Nanobody variants against a STAS/SEC14 domain-containing protein

Target, a STAS/SEC14 domain-containing protein: MFEKLSESSGNVIGYKAVGKITGADYEKLEPEVEELVKQEGNIRMLLDLEFDSVTAKAMESDLAFGHKFHKNIDKLAIVGDRKWEEWMASMAEKLFAREAKHFHTADINAAWTWLRGN

Starting nanobody, numbered sequentially along the chain: EVQLVESGGGVVQPGRSLRLSCAASGFVFGYAVMHWVRQAPGKGLEWIGNIDFFGDTDYNPSLKSLVTISRDDSTNTLYLQMNSLRAEDTAIYYCARSGFVLRGDDYDFDSWGKGTLVTVSS

This is the structural model for those sequences.
Amino acid sequence: MFEKLSESSGNVIGYKAVGKITGADYEKLEPEVEELVKQEGNIRMLLDLEFDSVTAKAMESDLAFGHKFHKNIDKLAIVGDRKWEEWMASMAEKLFAREAKHFHTADINAAWTWLRGN
Amino acid sequence: EVQLVESGGGVVQPGRSLRLSCAASGFVFGYAVMHWVRQAPGKGLEWIGNIDFFGDTDYNPSLKSLVTISRDDSTNTLYLQMNSLRAEDTAIYYCARSGFVLRGDDYDFDSWGKGTLVTVSS
Repeated sequence: MFEKLSESSGNVIGYKAVGKITGADYEKLEPEVEELVKQEGNIRMLLDLEFDSVTAKAMESDLAFGHKFHKNIDKLAIVGDRKWEEWMASMAEKLFAREAKHFHTADINAAWTWLRGN
Repeated sequence: EVQLVESGGGVVQPGRSLRLSCAASGFVFGYAVMHWVRQAPGKGLEWIGNIDFFGDTDYNPSLKSLVTISRDDSTNTLYLQMNSLRAEDTAIYYCARSGFVLRGDDYDFDSWGKGTLVTVSS
């Protein structure tokens, strides 16, 4: 599931992904992001990836989510210590956001600072 | 919408090699984890192995020396190379799609082909 992070404010929104990520989790995530985009215009996003697995349906939903919002996401921070998080950040650059960057979990405060800067 | 179609099965003699193909459509093949699974007559399903979107493979330890899984993202095709075939390798061979597992081995197989029969006999 996606848990909204309390550090979220203004045009910056963060989520922690935990456990098994499903297509239904994206159905809950999408309206929240859409509403913020309506209120703020372009946004900046943090994903703290602590999940154990992602269903095939969720992977399809992830691509659809990216396609829908890619013009509205100025910065995307992917946080985690596994090979998958580095791959996600590399793939996400220019495909899912204007700028995407990977941070290790220990550097999550630096990720928040980067999202709020510039 | 998701379709997986296996081919290349048939009757082969013991000791020979065989290459199976799985044609995929209806999803982004390069963003998928693909598996081979087989079922011998009267037996349960036996996982052969998988290949992820990095091209990294993982195999059933009992079959590791006999099989190679590869993928061609330009043709949306999954392959299984099998060597030194024995009568015990007679089975229906299926390709399947799953999600990605980072911790544990709980794969969610959401799409399956109809299978291709391999018969190893003299």

Every structure and binding outcome described here was predicted by computer, not measured.

1. The first round made F53L in CDR2 of the binder, where F53 lay against target M59, W84 and W87. The mutation was predicted to be beneficial, and the variant became the parent, the best design so far. L53 kept both tryptophan contacts and lost M59, while binder Y31 gained a contact with target W84. A smaller hydrophobic side chain may have let its neighbours settle differently around the tryptophans.

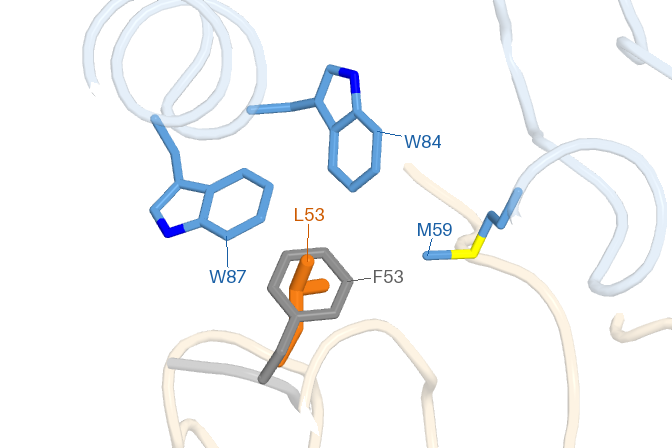
F53L near target M59, W84 and W87, with the old side chain gray, the new one orange and target residues blue. Only one of the repeated predictions is pictured each time, with dashes for its possible hydrogen bonds; some don't hold up in repeat predictions, and the text doesn't count them.

2. D108E lengthened an acidic CDR3 side chain that rested on target T55. It was predicted to be neutral, so the parent stayed. E108 formed a salt bridge with target K20, and binder L53 reached target M59. The new ion pair may have merely offset the lost T55 contact and the cost of taking charges out of water.

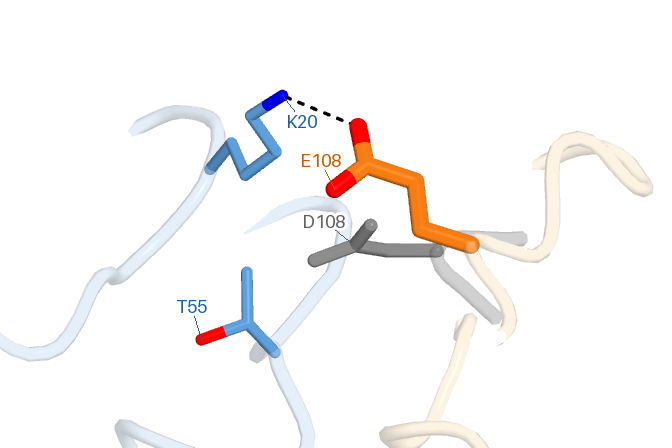
D108E with target K20 and T55.

3. V101S/D110L changed two CDR3 residues: V101 lay against target S53, and D110 grazed target A56 and K57. The pair was predicted to be strongly deleterious and was dropped. The variant could not be placed reliably on the target. Losing an acid near a lysine may have hurt, but the two mutations were not separated.

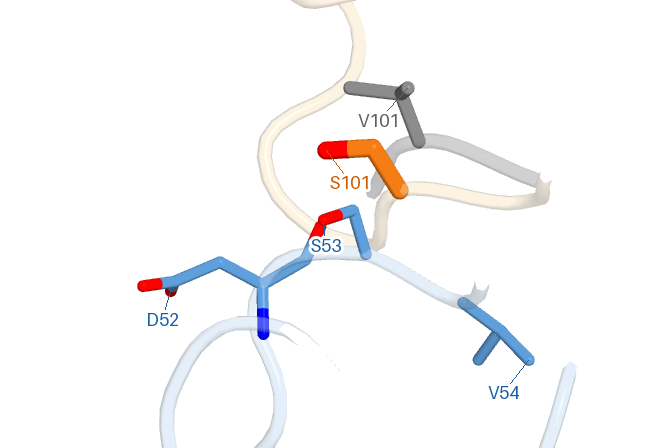
V101S overlaid on the parent's pose, with target D52, S53 and V54.

4. L53F/F54I altered adjacent CDR2 residues. L53 touched target W84 and W87, and F54 touched both of these and target K83. Predicted to be beneficial, the combination became the parent. F53 now met M59 and W87, and I54 met both tryptophans. Binder F100 gained packing on target F51, binder R103 and D108 hydrogen-bonded to the backbones of target F51 and A56, respectively, and binder Y31 lost target W84. Since only F54I now distinguished the design from the start, a compact, branched side chain probably suited this spot better than a ring.

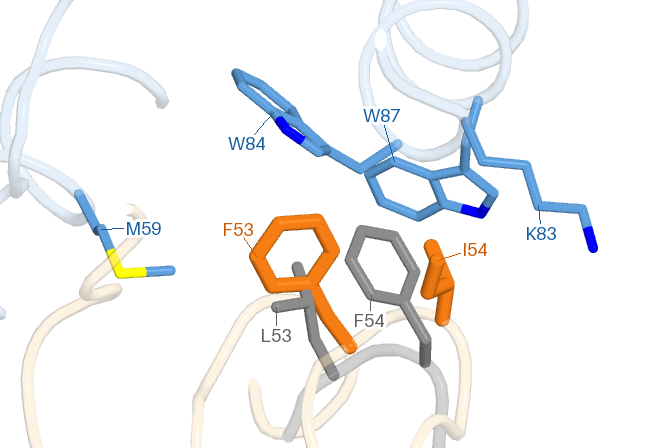
L53F/F54I with target M59, K83, W84 and W87.

5. R103S/D108G removed two charges from CDR3. R103 had a salt bridge to target D52 and hydrogen bonds to the backbone of target F51 and D52, though it lay near the like-charged target R82. D108 touched target T55 and bonded to the backbone of target A56. The result was predicted to be strongly deleterious, and the parent was kept. No dependable binding pose emerged, perhaps because the loop lost two polar attachments at once.

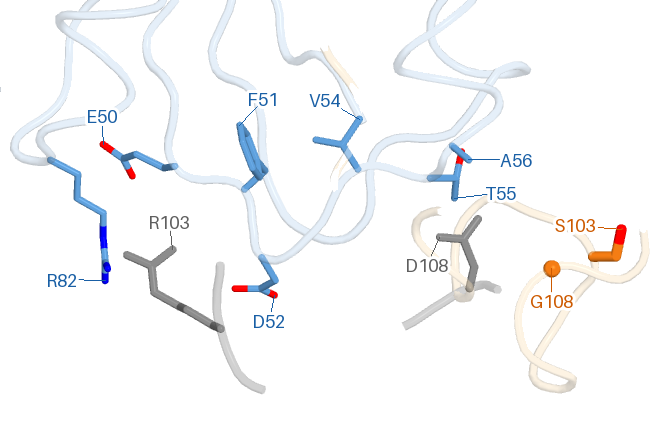
R103S/D108G overlaid on the parent's pose, with target F51, D52, T55, A56 and R82.

6. R103E/D108S replaced the same two residues, reversing the charge next to target D52 and shortening the side chain at target T55 and A56. This too was predicted to be strongly deleterious and was discarded. The binder's placement was uncertain. Repulsion between E103 and target D52 was a plausible cause, although D108S may have contributed.

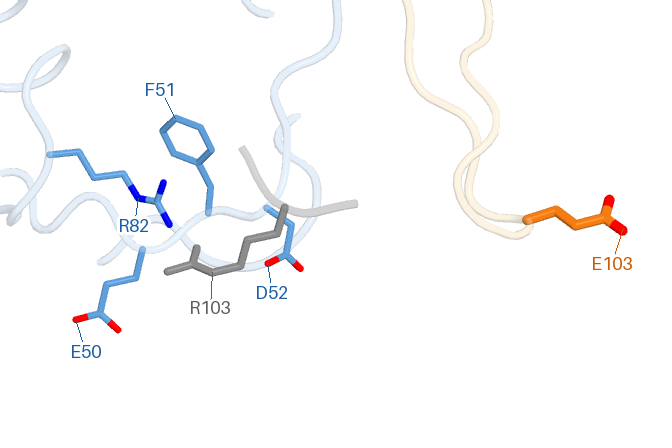
R103E overlaid on the parent's pose, with target E50, F51, D52 and R82.

7. G99W/L102V enlarged one CDR3 residue and shortened another. G99 lightly touched target V54, T55, A56 and M59, while L102 lay against target F51, R82 and W84 and shared a backbone hydrogen bond with target D52. The pair was predicted to be strongly deleterious and was set aside. The model found no convincing complex. Crowding by tryptophan, poorer reach by valine, or both could have been responsible.

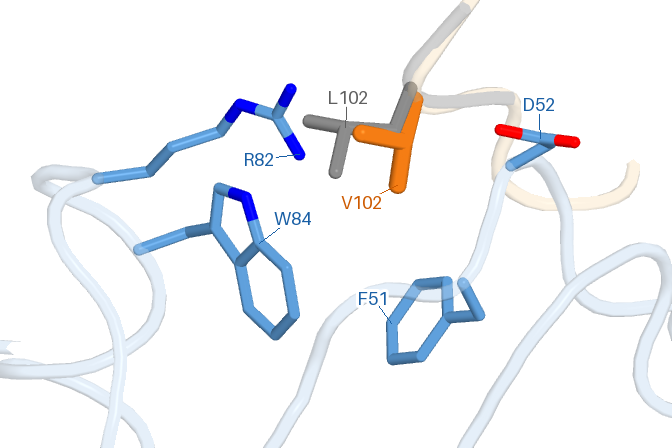
L102V with target F51, D52, R82 and W84.

8. G99Y changed only the glycine beside target V54, T55, A56 and M59. It was predicted to be strongly deleterious, leaving the parent in place. One added ring was enough to make the pose unreliable, suggesting that CDR3 ran too close to the target here to fit a large side chain.

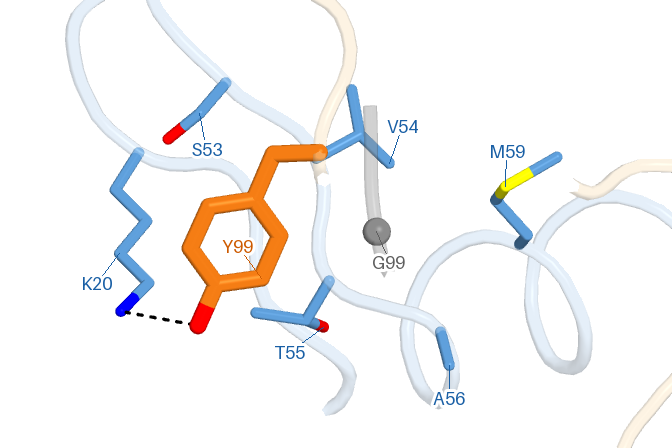
G99Y with target K20, S53, V54, T55, A56 and M59.

9. V101S/Y107L replaced the CDR3 valine on target S53 and a tyrosine in the same loop with no lasting target contact. The variant was predicted to be deleterious and was not kept. S101 only brushed target D52 and S53. Binder R103 lost its hydrogen bonds to the backbone of target F51 and D52 and moved away from target R82. The loop may have shifted, but neither mutation could be blamed alone.

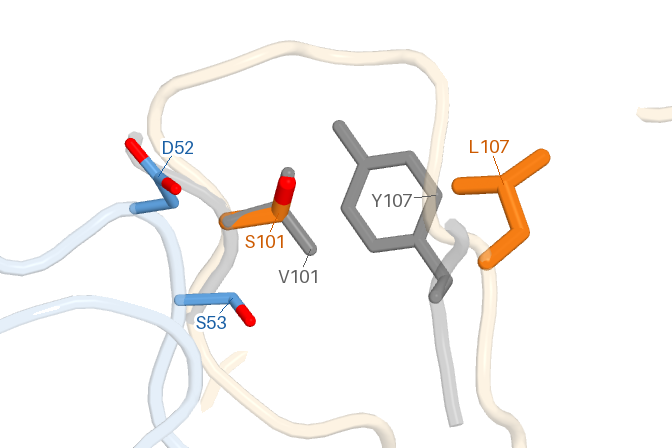
V101S/Y107L with target D52 and S53.

10. R97K/D108S changed the CDR3 arginine that formed a salt bridge with target E60, along with the aspartate at target T55 and A56. Predicted to be strongly deleterious, it was rejected. No trustworthy pose remained, even though lysine kept the positive charge. Arginine's reach and hydrogen-bonding geometry may have mattered, as may the loss of D108.

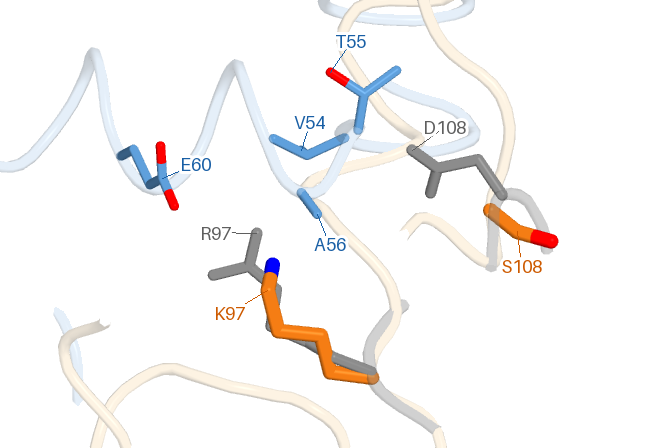
R97K/D108S overlaid on the parent's pose, with target V54, T55, A56 and E60.

11. G99P put a rigid residue in place of the glycine that skimmed target V54, T55, A56 and M59. The mutation was predicted to be strongly deleterious, and the parent stood. P99 packed against T55, but binder D108 lost its contacts with target T55 and A56, and binder D110 also left A56. Together with G99Y, this suggested that the loop needed glycine's small size or backbone freedom.

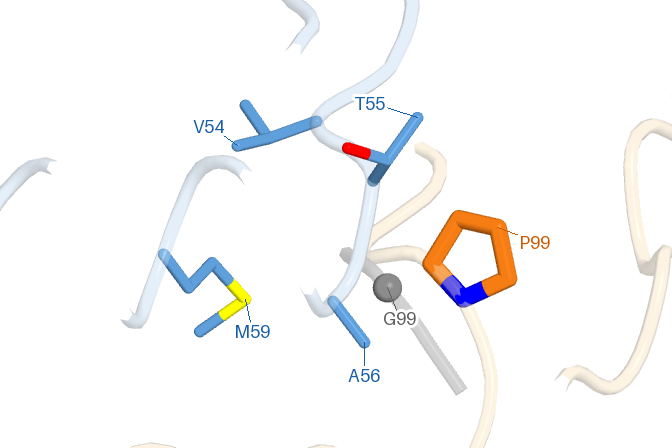
G99P with target V54, T55, A56 and M59.

12. S98D/F100N made CDR3 more polar. S98 grazed target A56 and M59, while F100 packed against target F51 and W84 and paired its backbone with target V54. The change was predicted to be strongly deleterious and was abandoned. The pose was unresolved. Removing a ring from an aromatic patch and placing an acid near nonpolar residues were both plausible costs.

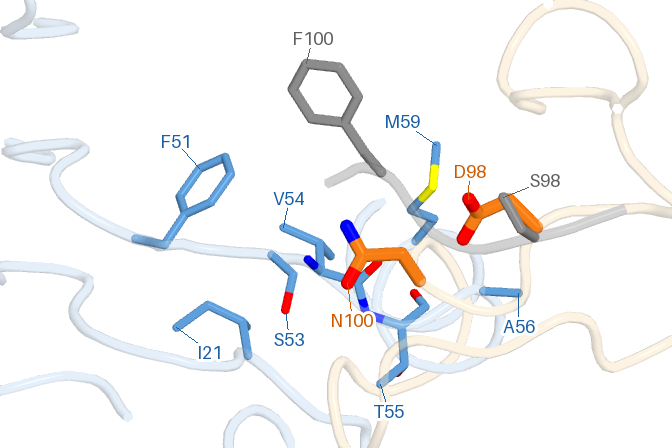
S98D/F100N overlaid on the parent's pose, with target F51, V54, A56 and M59.

13. R97Y/G99K replaced the salt-bridge partner of target E60 and the glycine alongside target V54 to A56 and M59. This pair was predicted to be strongly deleterious and went no further. It gave no reliable complex, consistent with the earlier sensitivity of position 99, although the missing arginine may have added to the damage.

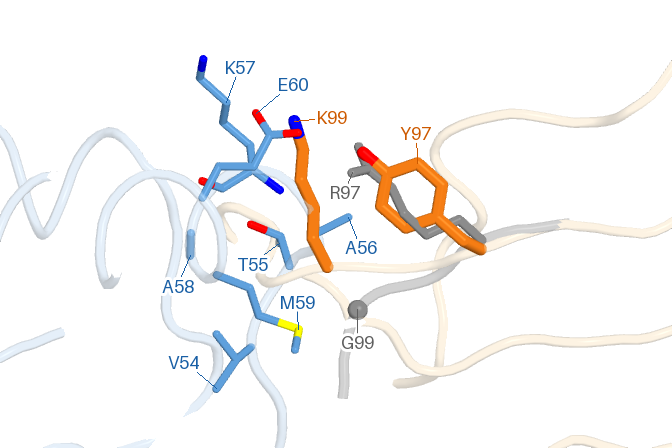
R97Y/G99K overlaid on the parent's pose, with target V54 through E60.

14. V101S/L102P changed the valine on target S53 and the leucine that contacted target F51, D52, R82 and W84. The pair was predicted to be beneficial and became the parent. S101 only brushed D52 and S53, while P102 kept F51 and W84 and made a backbone hydrogen bond to R82 instead of D52. Binder Y31 and F100 gained packing on target D62 and M59, respectively, whereas binder R103 let go of target F51 and D52. Proline may have fixed the loop in a favorable shape, but it was never tested without V101S.

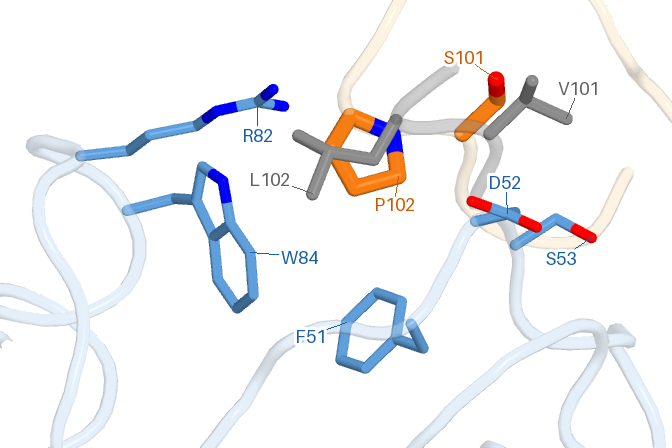
V101S/L102P with target F51, D52, S53, R82 and W84.

15. F100H/R103Y altered two CDR3 residues. F100 lay against target F51, M59 and W84 and bonded to the backbone of target V54, while R103 no longer had a stable target contact. The variant was predicted to be strongly deleterious and was dropped. Its placement was unclear. The more polar histidine may have suited the hydrophobic patch poorly, though an effect of Y103 could not be excluded.

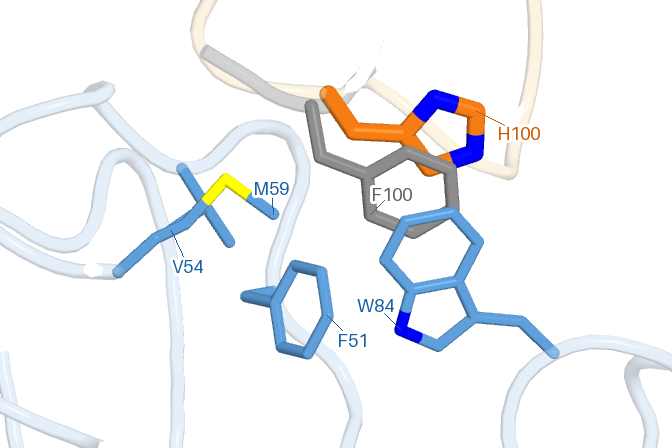
F100H with target F51, V54, M59 and W84.

16. D56N/S98M neutralized the CDR2 aspartate paired with target K83 and enlarged the CDR3 serine near target A56 and M59. Together they were predicted to be strongly deleterious, so the parent was retained. The model gave no settled pose, possibly because of the lost salt bridge, crowding at position 98, or both.

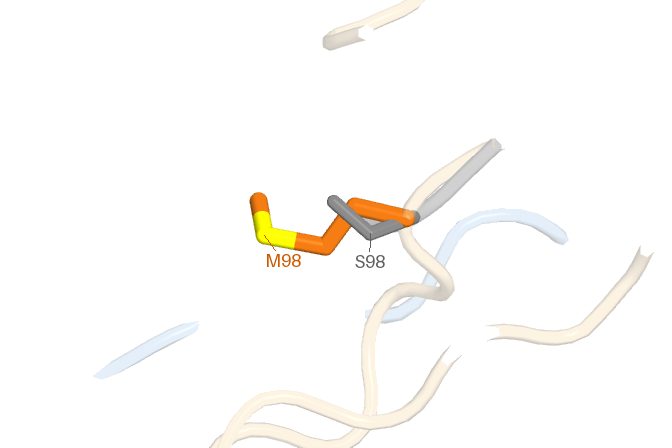
S98M overlaid on the parent's pose, with no target residue close enough to be drawn.

17. D108E was tried again on the current parent, in which D108 only grazed target T55. It was predicted to be neutral and was not carried forward. As in round 2, E108 reached target K20, so this extra salt bridge brought no net predicted gain in either background.

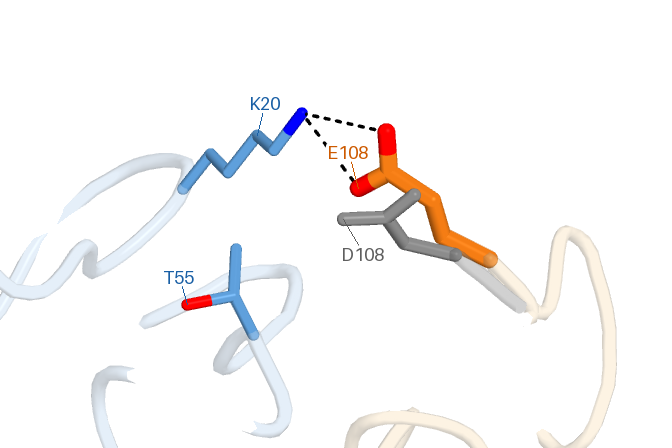
D108E beside target K20 and T55.

18. R97G/D106N removed the side chain paired with target E60 and neutralized a CDR3 aspartate that lightly touched target S53. The combination was predicted to be strongly deleterious, and the parent remained. The binder could not be positioned with confidence. Every variant lacking R97 had fared this way, which pointed to its salt bridge, although each carried a second mutation.

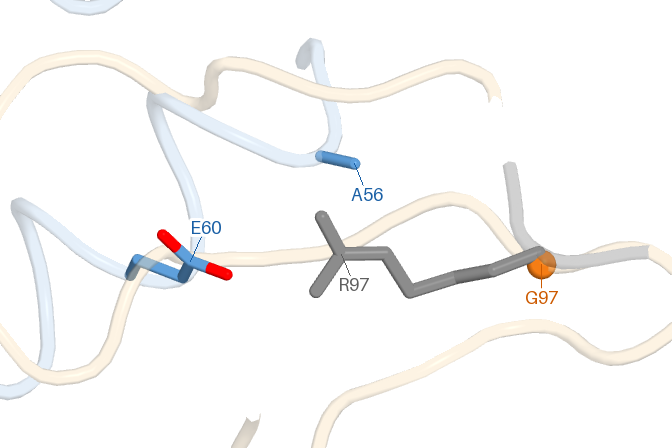
R97G overlaid on the parent's pose, with target A56 and E60.

The best design came from round 14 and carried F54I/V101S/L102P, a set predicted to be strongly beneficial relative to the start, with a confidently modelled interface.

Final sequence: EVQLVESGGGVVQPGRSLRLSCAASGFVFGYAVMHWVRQAPGKGLEWIGNIDFIGDTDYNPSLKSLVTISRDDSTNTLYLQMNSLRAEDTAIYYCARSGFSPRGDDYDFDSWGKGTLVTVSS

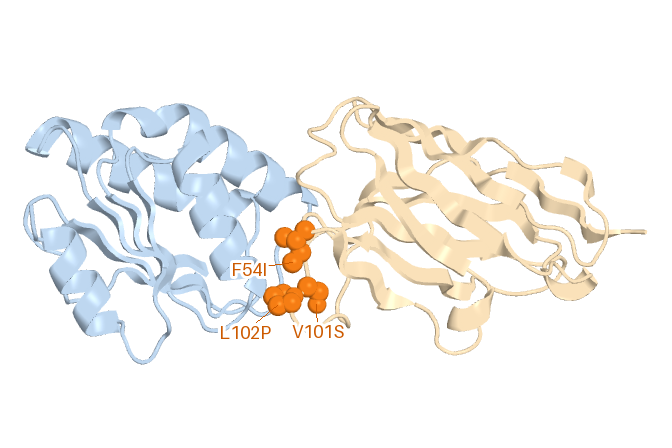
The whole final complex, with the target pale blue, the binder pale orange and side chains that differ from the start as orange spheres.

For this target, the predictions favored a hydrophobic centre supported by salt bridges. In CDR1, binder V28 covered target L63, while Y31 lay against target M59, L63, W87, M88 and M91 and hydrogen-bonded to target D62; neither was varied. CDR2 did best with phenylalanine at 53 and the smaller isoleucine at 54, together covering target M59, K83, W84 and W87. CDR3 did best with glycine at 99, phenylalanine at 100 and the serine-proline pair at 101 and 102, with F100 and P102 against target F51 and W84 and their backbones bonded to target V54 and R82, respectively.

The predictions also favored keeping binder R97 opposite target E60, binder D56 opposite target K83, a small residue at 98 and binder D110 beside target A56, although this evidence, like that for F100, came from double mutants. They argued most directly against bulk or proline at binder position 99, more tentatively against polar replacements at 100 or changing 103 and 108 together, and showed no advantage in reaching for target K20.